# Reading a minibinder's interface with RecR

The target is recombination protein RecR from an unclassified member of the Spirochaetota.

Target sequence: MFDINDLITALSKLPGIGKKSASRLTFFLLKNKDISGNLLTILSDVIINIKQCELCGQYTIKNICDLCSNEKRNKNKLCIVEEQNDMNAIEETGSFDGIYHILMGAINPLSGFGPEKLKINELKSRITKESFSEILIATNPTIEGEATFLYLKNIINSLSPSIKISKLATGIPMGGSLEYSDKLTLTKAILTKQYL

Starting binder sequence: MSEEEKDYTEEERREIEELLRLMEELMEEINEEFREKLRKLYDKLREKFERGEDPFEELIYIFLLVNEIGRKMGGPKVSKISKRIVRLLRSM

Structure prediction before any mutation:
């Protein structure tokens, strides 16, 4: 019925998992049934019970997540991110006290992900119904992230011109070297240099 | 959108005209699949430019497509096209 190759194939569909890695994972799971049995239980429970917050789109067991329900968060500040792990990274800094909106990707019509496949219509509805004074567009510093940033800036300006729009600053990472810095990163660091 | 025409500055007109020329040159250098996609976006951009309409979404899609072409095939024309599109999008 099912064979080992069916599992290898299924795992290889995961991003960042190639056929060699999928094969290695498959044989590890077969050899370690206590680990694979626990993984099966947890995966089943997560898929059945986890949903997306009706406001920000984050994965949660609730209809509206704890962050969106938290009365101490500044509801006038919105941070737009591509994916939940981006939100989690920003939240871990403790530097942002507003609420989030998760797009669930970036604009890439070449891969079939036009704006209609992202949570952009939901964002438009939130901007119209809620009173944001500022929006931080925290898309990744990639070609797709830059395209998404420009698209969203245009929409927000059209819907509510009074909203202050900001973008994450980019620069050379602390502890990094100029020699190994990405060309685009170094170029932006030079262009935005600070005078003392 | 269609009732209020885009009032292009003289600089914007020159940038779009140069962008269209660079896209034509790029189309001669790329494979048939990419050429077909780029031609469709070229036609839409040219149509909106001639009608005085806002080509913002087309510029976004052209930006994404030419960077994909550059990733697979390289070329200095891709960098020139990308920089011009970003300049246009930031000004609009």
């Amino acid at each position: 019925m099912f064979d080992i190759n069916d599992l290898i194939t299924a795992l290889s569909k995961l991003p960042g998992i190639g056929k060699k890695s999928a094969s290695r994972l498959t044989f590890f799971l077969l050899k370690n049934k206590d680990i694979s049995g626990n993984l099966l239980t947890i995966l089943s429970d997560v898929i059945i019970n986890i949903k997306q917050c009706e406001l920000c789109g984050q994965y949660t067991i609730k209809n509206i997540c704890d962050l969106c329900s938290n009365e101490k968060r500044n509801k006038n500040k919105l941070c737009i991110v591509e994916e939940q792990n981006d939100m989690n990274a920003i939240e871990e800094t403790g530097s942002f006290d507003g609420i989030y909106h998760i797009l669930m990707g970036a604009i890439n019509p070449l891969s079939g992900f036009g704006p209609e496949k992202l949570k952009i219509n939901e964002l438009k509805s939130r901007i119209t119904k809620e009173s944001f004074s500022e929006i931080l567009i925290a898309t990744n510093p990639t070609i797709e992230g830059e395209a998404t940033f420009l698209y969203l800036k245009n929409i927000i300006n059209s819907l509510s011109p009074s909203i202050k729009i900001s973008k994450l600053a980019t620069g050379i990472p602390m502890g990094g070297s100029l020699e190994y810095s990405d060309k685009l990163t170094l170029t932006k660091a030079i262009l935005t240099k600070q005078y003392l | 959108m269609s009732e209020e025409e885009k009032d292009y500055t003289e600089e914007e007109r020159r940038e779009i005209e140069e962008l269209l020329r660079l896209m034509e040159e790029l189309m001669e250098e790329i494979n048939e699949e990419f050429r077909e996609k780029l031609r469709k976006l070229y036609d839409k951009l040219r149509e909106k430019f001639e009608r005085g309409e806002d080509p913002f979404e087309e510029l976004i899609y052209i930006f994404l497509l030419v960077n994909e072409i550059g990733r697979k095939m390289g070329g200095p024309k891709v960098s020139k096209i990308s920089k011009r599109i970003v300049r246009l999008l930031r000004s609009m």

Every structure and change in binding described here is predicted, not measured.

## Helix 3 and its surroundings

The first variant changes the binder's phenylalanine 56 to asparagine, glutamate 57 to arginine, leucine 65 to glutamine and asparagine 67 to histidine: a predicted regression from the starting design. Originally, these helix 3 residues meet the target's Leu150 and Asn154, Tyr151, Leu110 and Ile143, respectively. The variant cannot be placed reliably, so lost hydrophobic contact is only a possible cause. The starting design remains the template, the best design so far, on which each variant is built.

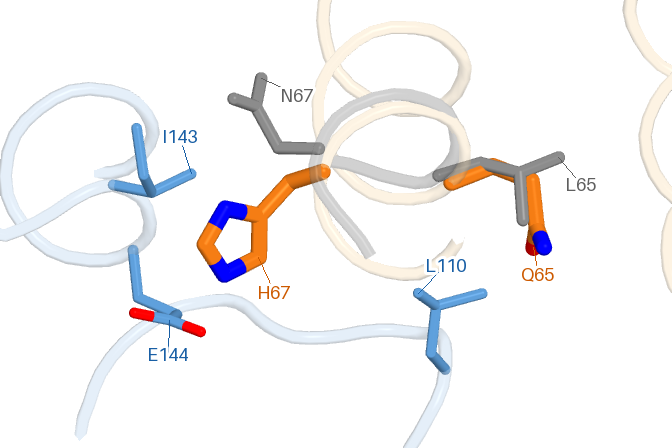
Asparagine 67 to histidine and leucine 65 to glutamine on the template's pose, with old side chains gray, new ones orange, and target Leu110, Ile143 and Glu144 blue. Each close-up shows one of several predicted models, with close polar atoms joined by dashes; the description keeps to bonds found in a majority of the models.

Changing lysine 44 to glutamate and glutamate 57 to leucine is predicted to benefit binding. Position 44, in helix 2, has no lasting target contact either way. Leu57 keeps the contact with target Tyr151 and adds Pro115, although binder Leu65 loses its hold on target Leu110. Leucine plausibly suits those rings better than a carboxylate does, but neither mutation is tested alone. Both enter the template.

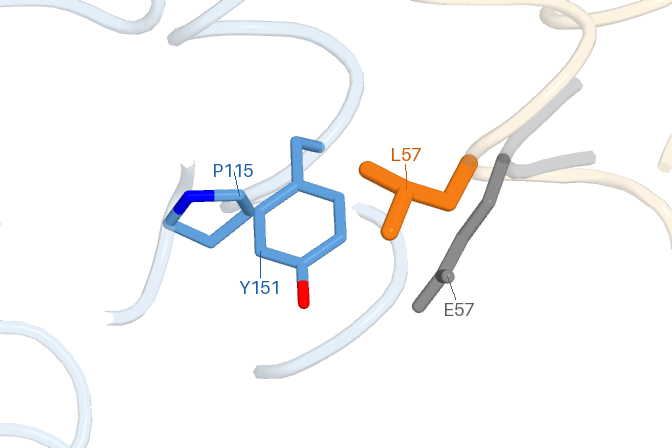
Glutamate 57 to leucine, beside target Pro115 and Tyr151.

With phenylalanine 56 to isoleucine and tyrosine 61 to glutamine, the modelled variant appears to be a weaker binder. Position 56 loses target Leu150, while position 61 keeps Pro109 but loses Ile107 and Pro115. Binder Leu57 also parts from target Tyr151. The aromatic rings probably cover nonpolar surface that their smaller replacements cannot.

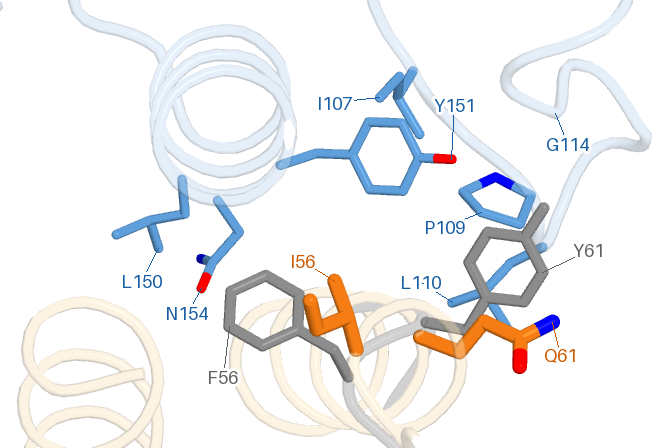
Phenylalanine 56 to isoleucine and tyrosine 61 to glutamine, with target Ile107, Pro109, Leu150 and Tyr151.

Mutating methionine 1 to serine and proline 55 to alanine enhances predicted affinity, and both mutations are kept. Neither loop position engages the target consistently, before or after, so the contacts do not explain the gain.

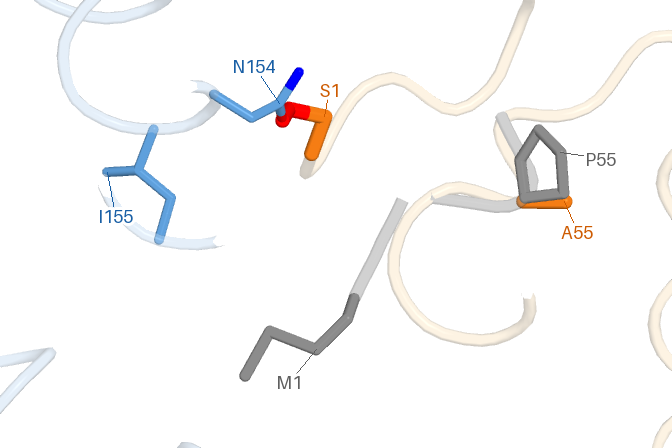
Methionine 1 to serine and proline 55 to alanine, with the old binder overlaid on the new pose and target Asn154 and Ile155 shown.

Carrying lysine 37 to asparagine, phenylalanine 56 to leucine, isoleucine 60 to arginine and asparagine 67 to glycine, the binder is expected to interact far more weakly than the template. No dependable complex emerges. In the template, Lys37 grazes target Leu110, while Ile60 rests against target Ala147 and Tyr151. Arginine there could bury a charge, and glycine could loosen helix 3.

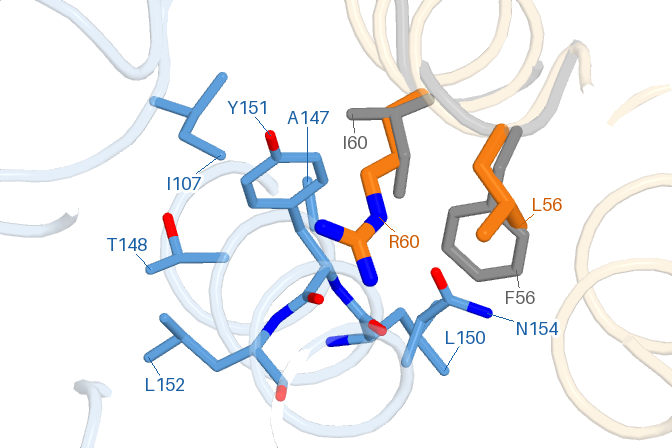
Isoleucine 60 to arginine and phenylalanine 56 to leucine on the template's pose, near target Ala147, Leu150 and Tyr151.

Next come phenylalanine 34 to aspartate and isoleucine 60 to valine: a computed step back from the template. Valine, one carbon smaller, retains target Tyr151 but no longer reaches Ala147. Position 34 has no persistent target contact, though aspartate might disturb helix 2, so the cost could lie in the fold as well.

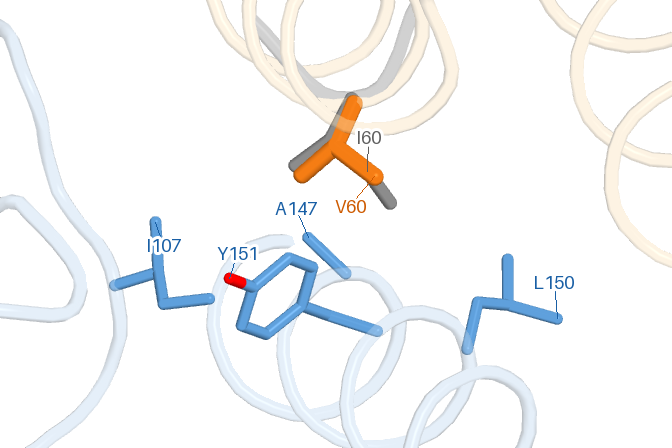
Isoleucine 60 to valine, facing target Ala147 and Tyr151.

Pairing phenylalanine 56 to methionine with isoleucine 60 to valine is detrimental to predicted binding. Val60 again misses target Ala147, and Met56 keeps Tyr151 and Asn154 while losing Leu150. Both replacements are hydrophobic, which suggests that size and shape matter here too.

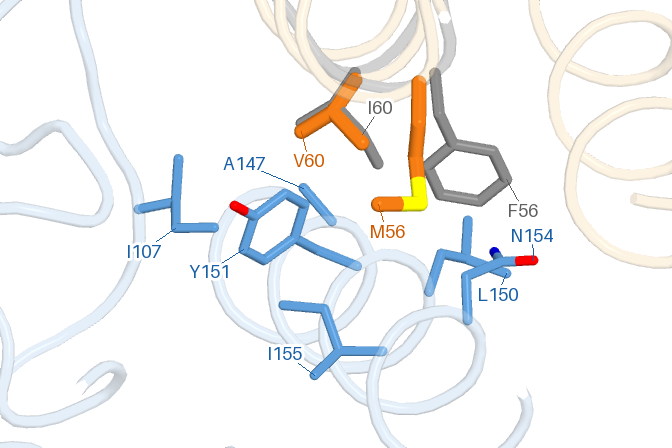
Phenylalanine 56 to methionine and isoleucine 60 to valine, with target Ala147, Leu150, Tyr151 and Asn154.

## Around the target's Ile143

The variant with asparagine 67 to phenylalanine and leucine 89 to asparagine looks a much weaker binder when modelled. Binder Asn67 lies against target Ile143 in the template, and Leu89, in helix 4, against Leu150. The new arrangement is uncertain, but polar Asn89 would probably be a poor partner for that leucine.

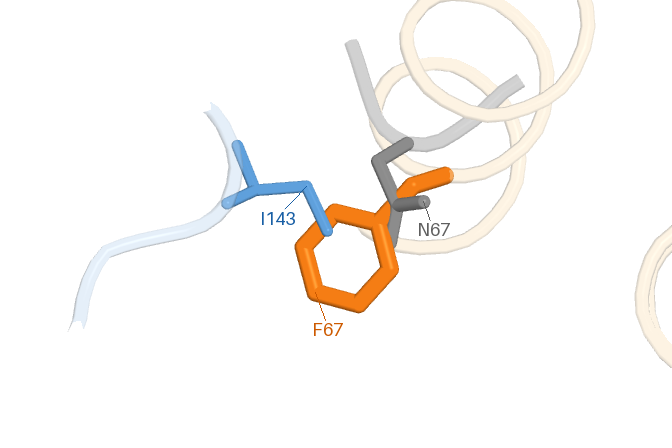
Asparagine 67 to phenylalanine, beside target Ile143.

Changing phenylalanine 56 to proline and leucine 64 to aspartate sharply reduces predicted affinity, leaving no trustworthy placement. The template's Leu64 nestles among target Ile107, Pro109, Ile143, Glu144 and Ala147. Aspartate would bring a charge into this largely nonpolar pocket, beside an acidic residue. Proline removes the aromatic ring at 56 and may also distort the backbone.

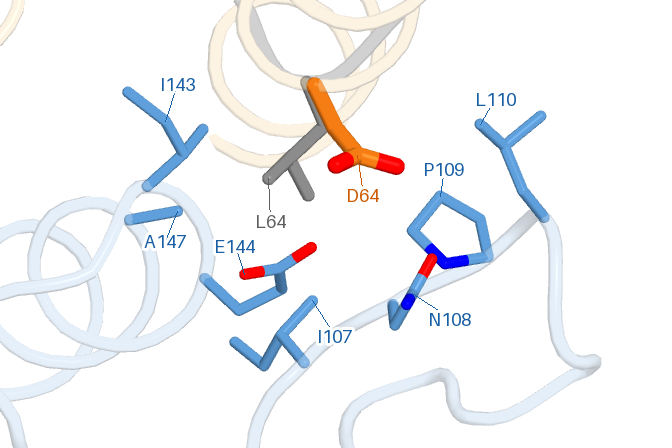
Leucine 64 to aspartate on the template's pose, among target Ile107, Pro109, Ile143, Glu144 and Ala147.

With leucine 41 to tryptophan, valine 66 to leucine, asparagine 67 to histidine and valine 86 to leucine, the binder forms a stronger predicted interaction than the template. His67 keeps target Ile143, and Leu86 just brushes Leu150, while positions 41 and 66 remain without regular target contact. Binder Ile60 loses target Tyr151, and binder Phe63 loses Ala147. These contacts hardly explain the gain; the larger side chains may improve the binder's own packing. All four mutations carry forward.

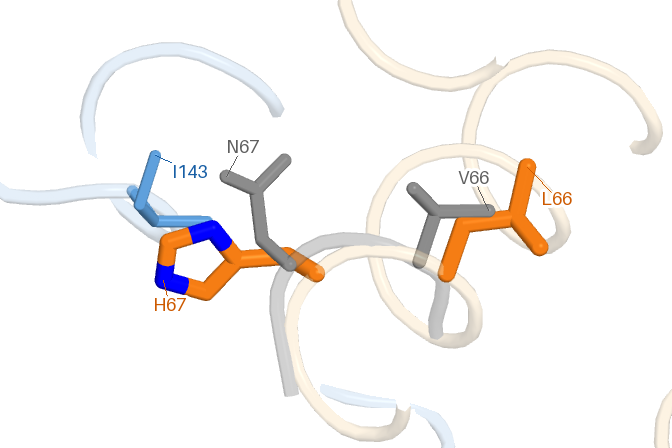
Asparagine 67 to histidine and valine 66 to leucine, with target Ile143.

## Helix 4 and the target's Glu146 and Leu150

Serine 2 to glutamate, phenylalanine 63 to tyrosine, histidine 67 to tyrosine and arginine 90 to histidine together give a predicted regression. Both tyrosines still meet target Ile143, and position 2 stays out of the interface. Arg90's salt bridge to target Glu146 gives way to a histidine contact with Leu150. Histidine is shorter and mostly uncharged, so the lost ion pair is a plausible contributor.

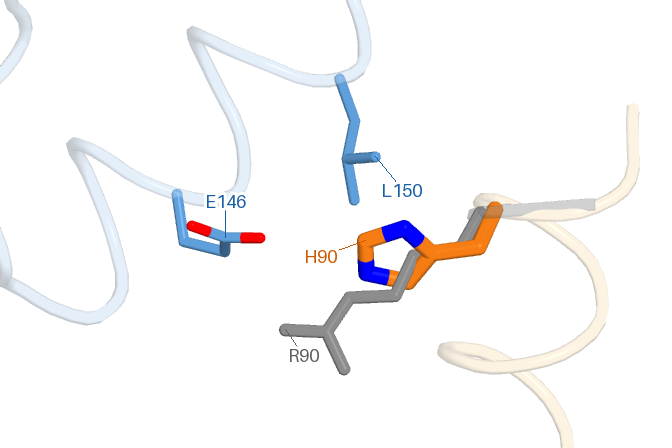
Arginine 90 to histidine, near target Glu146 and Leu150.

For binding, the combination of phenylalanine 56 to isoleucine, glutamate 68 to methionine, leucine 86 to tyrosine and arginine 90 to valine is computed to be detrimental. Met68 preserves the contact with target Leu110. Tyr86 leans on target Leu150 and hydrogen-bonds to Glu146, Val90 makes a backbone hydrogen bond to target Lys153, and binder Ile60 regains Tyr151. These gains apparently cannot offset the lost salt bridge and position 56's separation from target Leu150 and Tyr151.

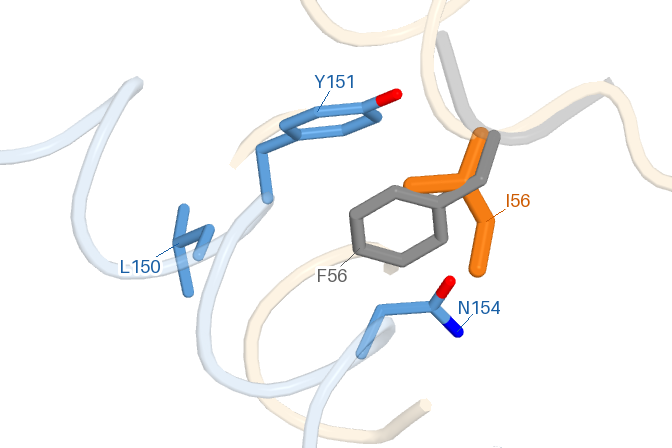
Phenylalanine 56 to isoleucine, opposite target Leu150, Tyr151 and Asn154.

Modelled with arginine 13 to lysine and serine 91 to alanine, the variant seems about as good a binder as the template. These mild changes, in helices 1 and 4, neither make nor break a stable target contact. The template stays as it is.

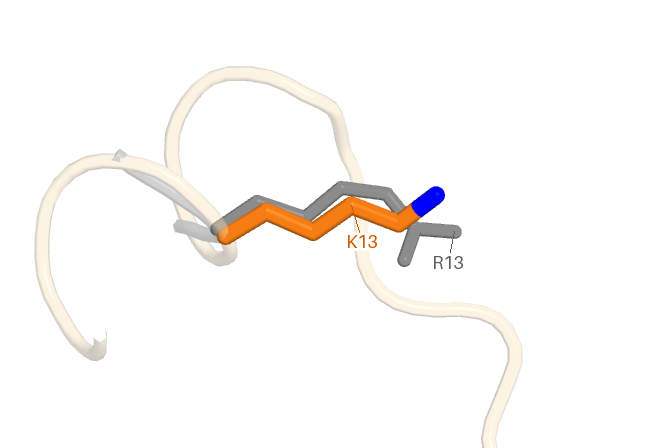
Arginine 13 to lysine, with no target residue near enough to draw.

Mutating phenylalanine 56 to methionine and leucine 89 to methionine lowers expected affinity. Met89 still meets target Leu150, but Met56 retains only Asn154. Binder Asp54 gains a hydrogen bond to that asparagine, and binder Ile60 recovers target Tyr151. Again, new contacts elsewhere seem not to make up for the ring's, though Met89 may share the blame.

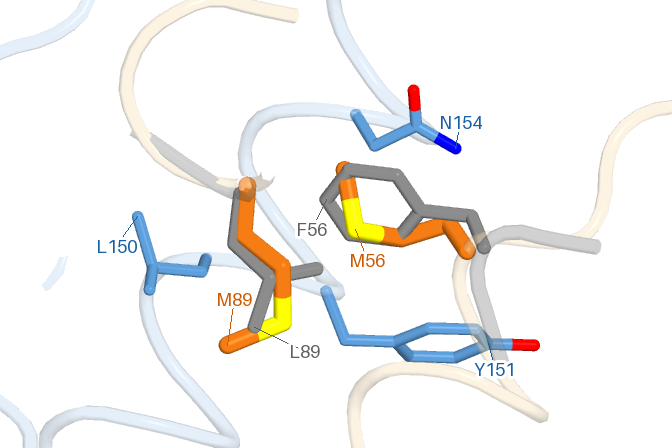
Phenylalanine 56 to methionine and leucine 89 to methionine, with target Leu150, Tyr151 and Asn154.

Carrying aspartate 54 to asparagine and leucine 89 to methionine, the binder has a weaker computed interaction than the template. Loop position 54 still skims target Asn154, Met89 keeps Leu150, and binder Ile60 regains Tyr151, so the contacts leave the decline unexplained. Met89 recurs from the previous variant, which casts suspicion on it without isolating it.

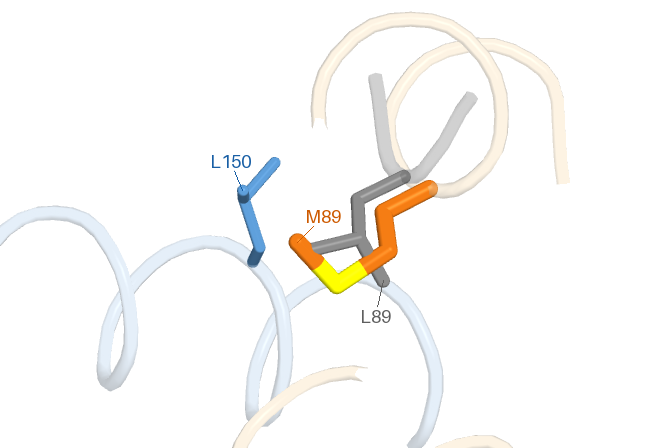
Leucine 89 to methionine, beside target Leu150.

## The target's loop around Pro109

This variant changes leucine 57 to phenylalanine, tyrosine 61 to tryptophan, leucine 64 to isoleucine and leucine 65 to glutamine: a large predicted regression. In the template, Leu57 meets target Pro115 and Tyr151, Tyr61 and Leu64 share target Ile107 and Pro109, and Leu65 grazes Leu110. The variant's position is unresolved, but bulkier rings and altered branching could spoil a close fit.

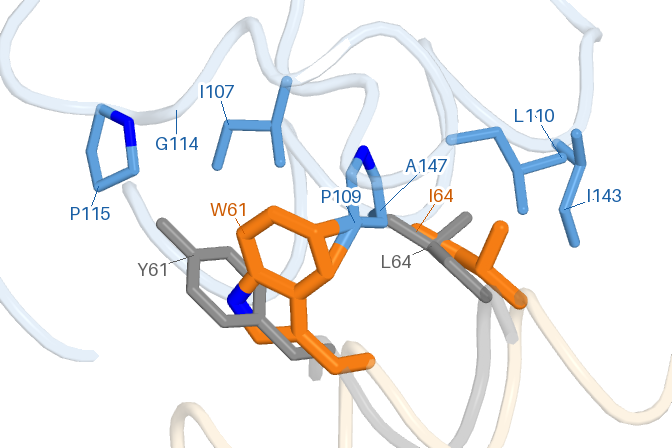
Leucine 64 to isoleucine and tyrosine 61 to tryptophan on the template's pose, near target Ile107, Pro109 and Ile143.

Changing tyrosine 61 to methionine and leucine 89 to tyrosine is predicted to be strongly detrimental to binding. Methionine removes the ring lying on target Ile107 and Pro109, while tyrosine may crowd target Leu150. Without a reliable complex, both explanations remain tentative.

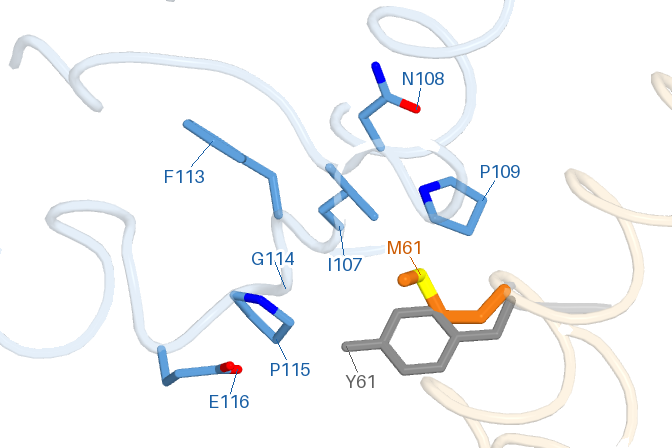
Tyrosine 61 to methionine, with target Ile107, Pro109 and Pro115.

## The interface as a whole

The best design is the template that last gained Trp41, Leu66, His67 and Leu86, on top of Ser1, Glu44, Ala55 and Leu57. It is predicted to bind far better than the starting design, with a confidently modelled interface.

Final binder sequence: SSEEEKDYTEEERREIEELLRLMEELMEEINEEFREKLRKWYDELREKFERGEDAFLELIYIFLLLHEIGRKMGGPKVSKISKRILRLLRSM

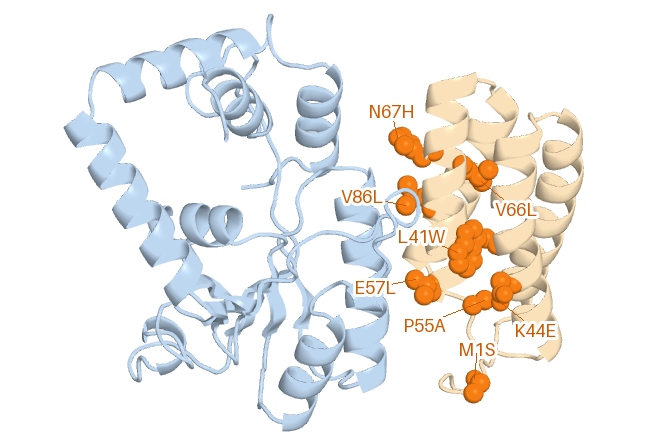
The final complex, with the target pale blue, the binder pale orange and side chains that differ from the start as orange spheres.

The predictions favor a closely fitted hydrophobic face on binder helix 3, although grouped mutations make each preference an inference. That face wants phenylalanine at 56 against target Leu150, Tyr151 and Asn154, leucine at 57 against Pro115 and Tyr151, and isoleucine at 60 over Ala147. Tyrosine at 61 suits the target's Ile107 and Pro109, and leucine at 64 fills the pocket between that loop and Ile143, Glu144 and Ala147. Binder Phe63 and His67 cover target Ile143, and binder Glu68 rests on Leu110. On helix 4, the predictions favor leucine at 89 against target Leu150 and arginine at 90 paired with Glu146.

They disfavor charge at 60 or 64, a shorter side chain at 60, loss of the rings at 56 or 61, and replacement of Leu89 or Arg90, even when new hydrogen bonds appear in exchange.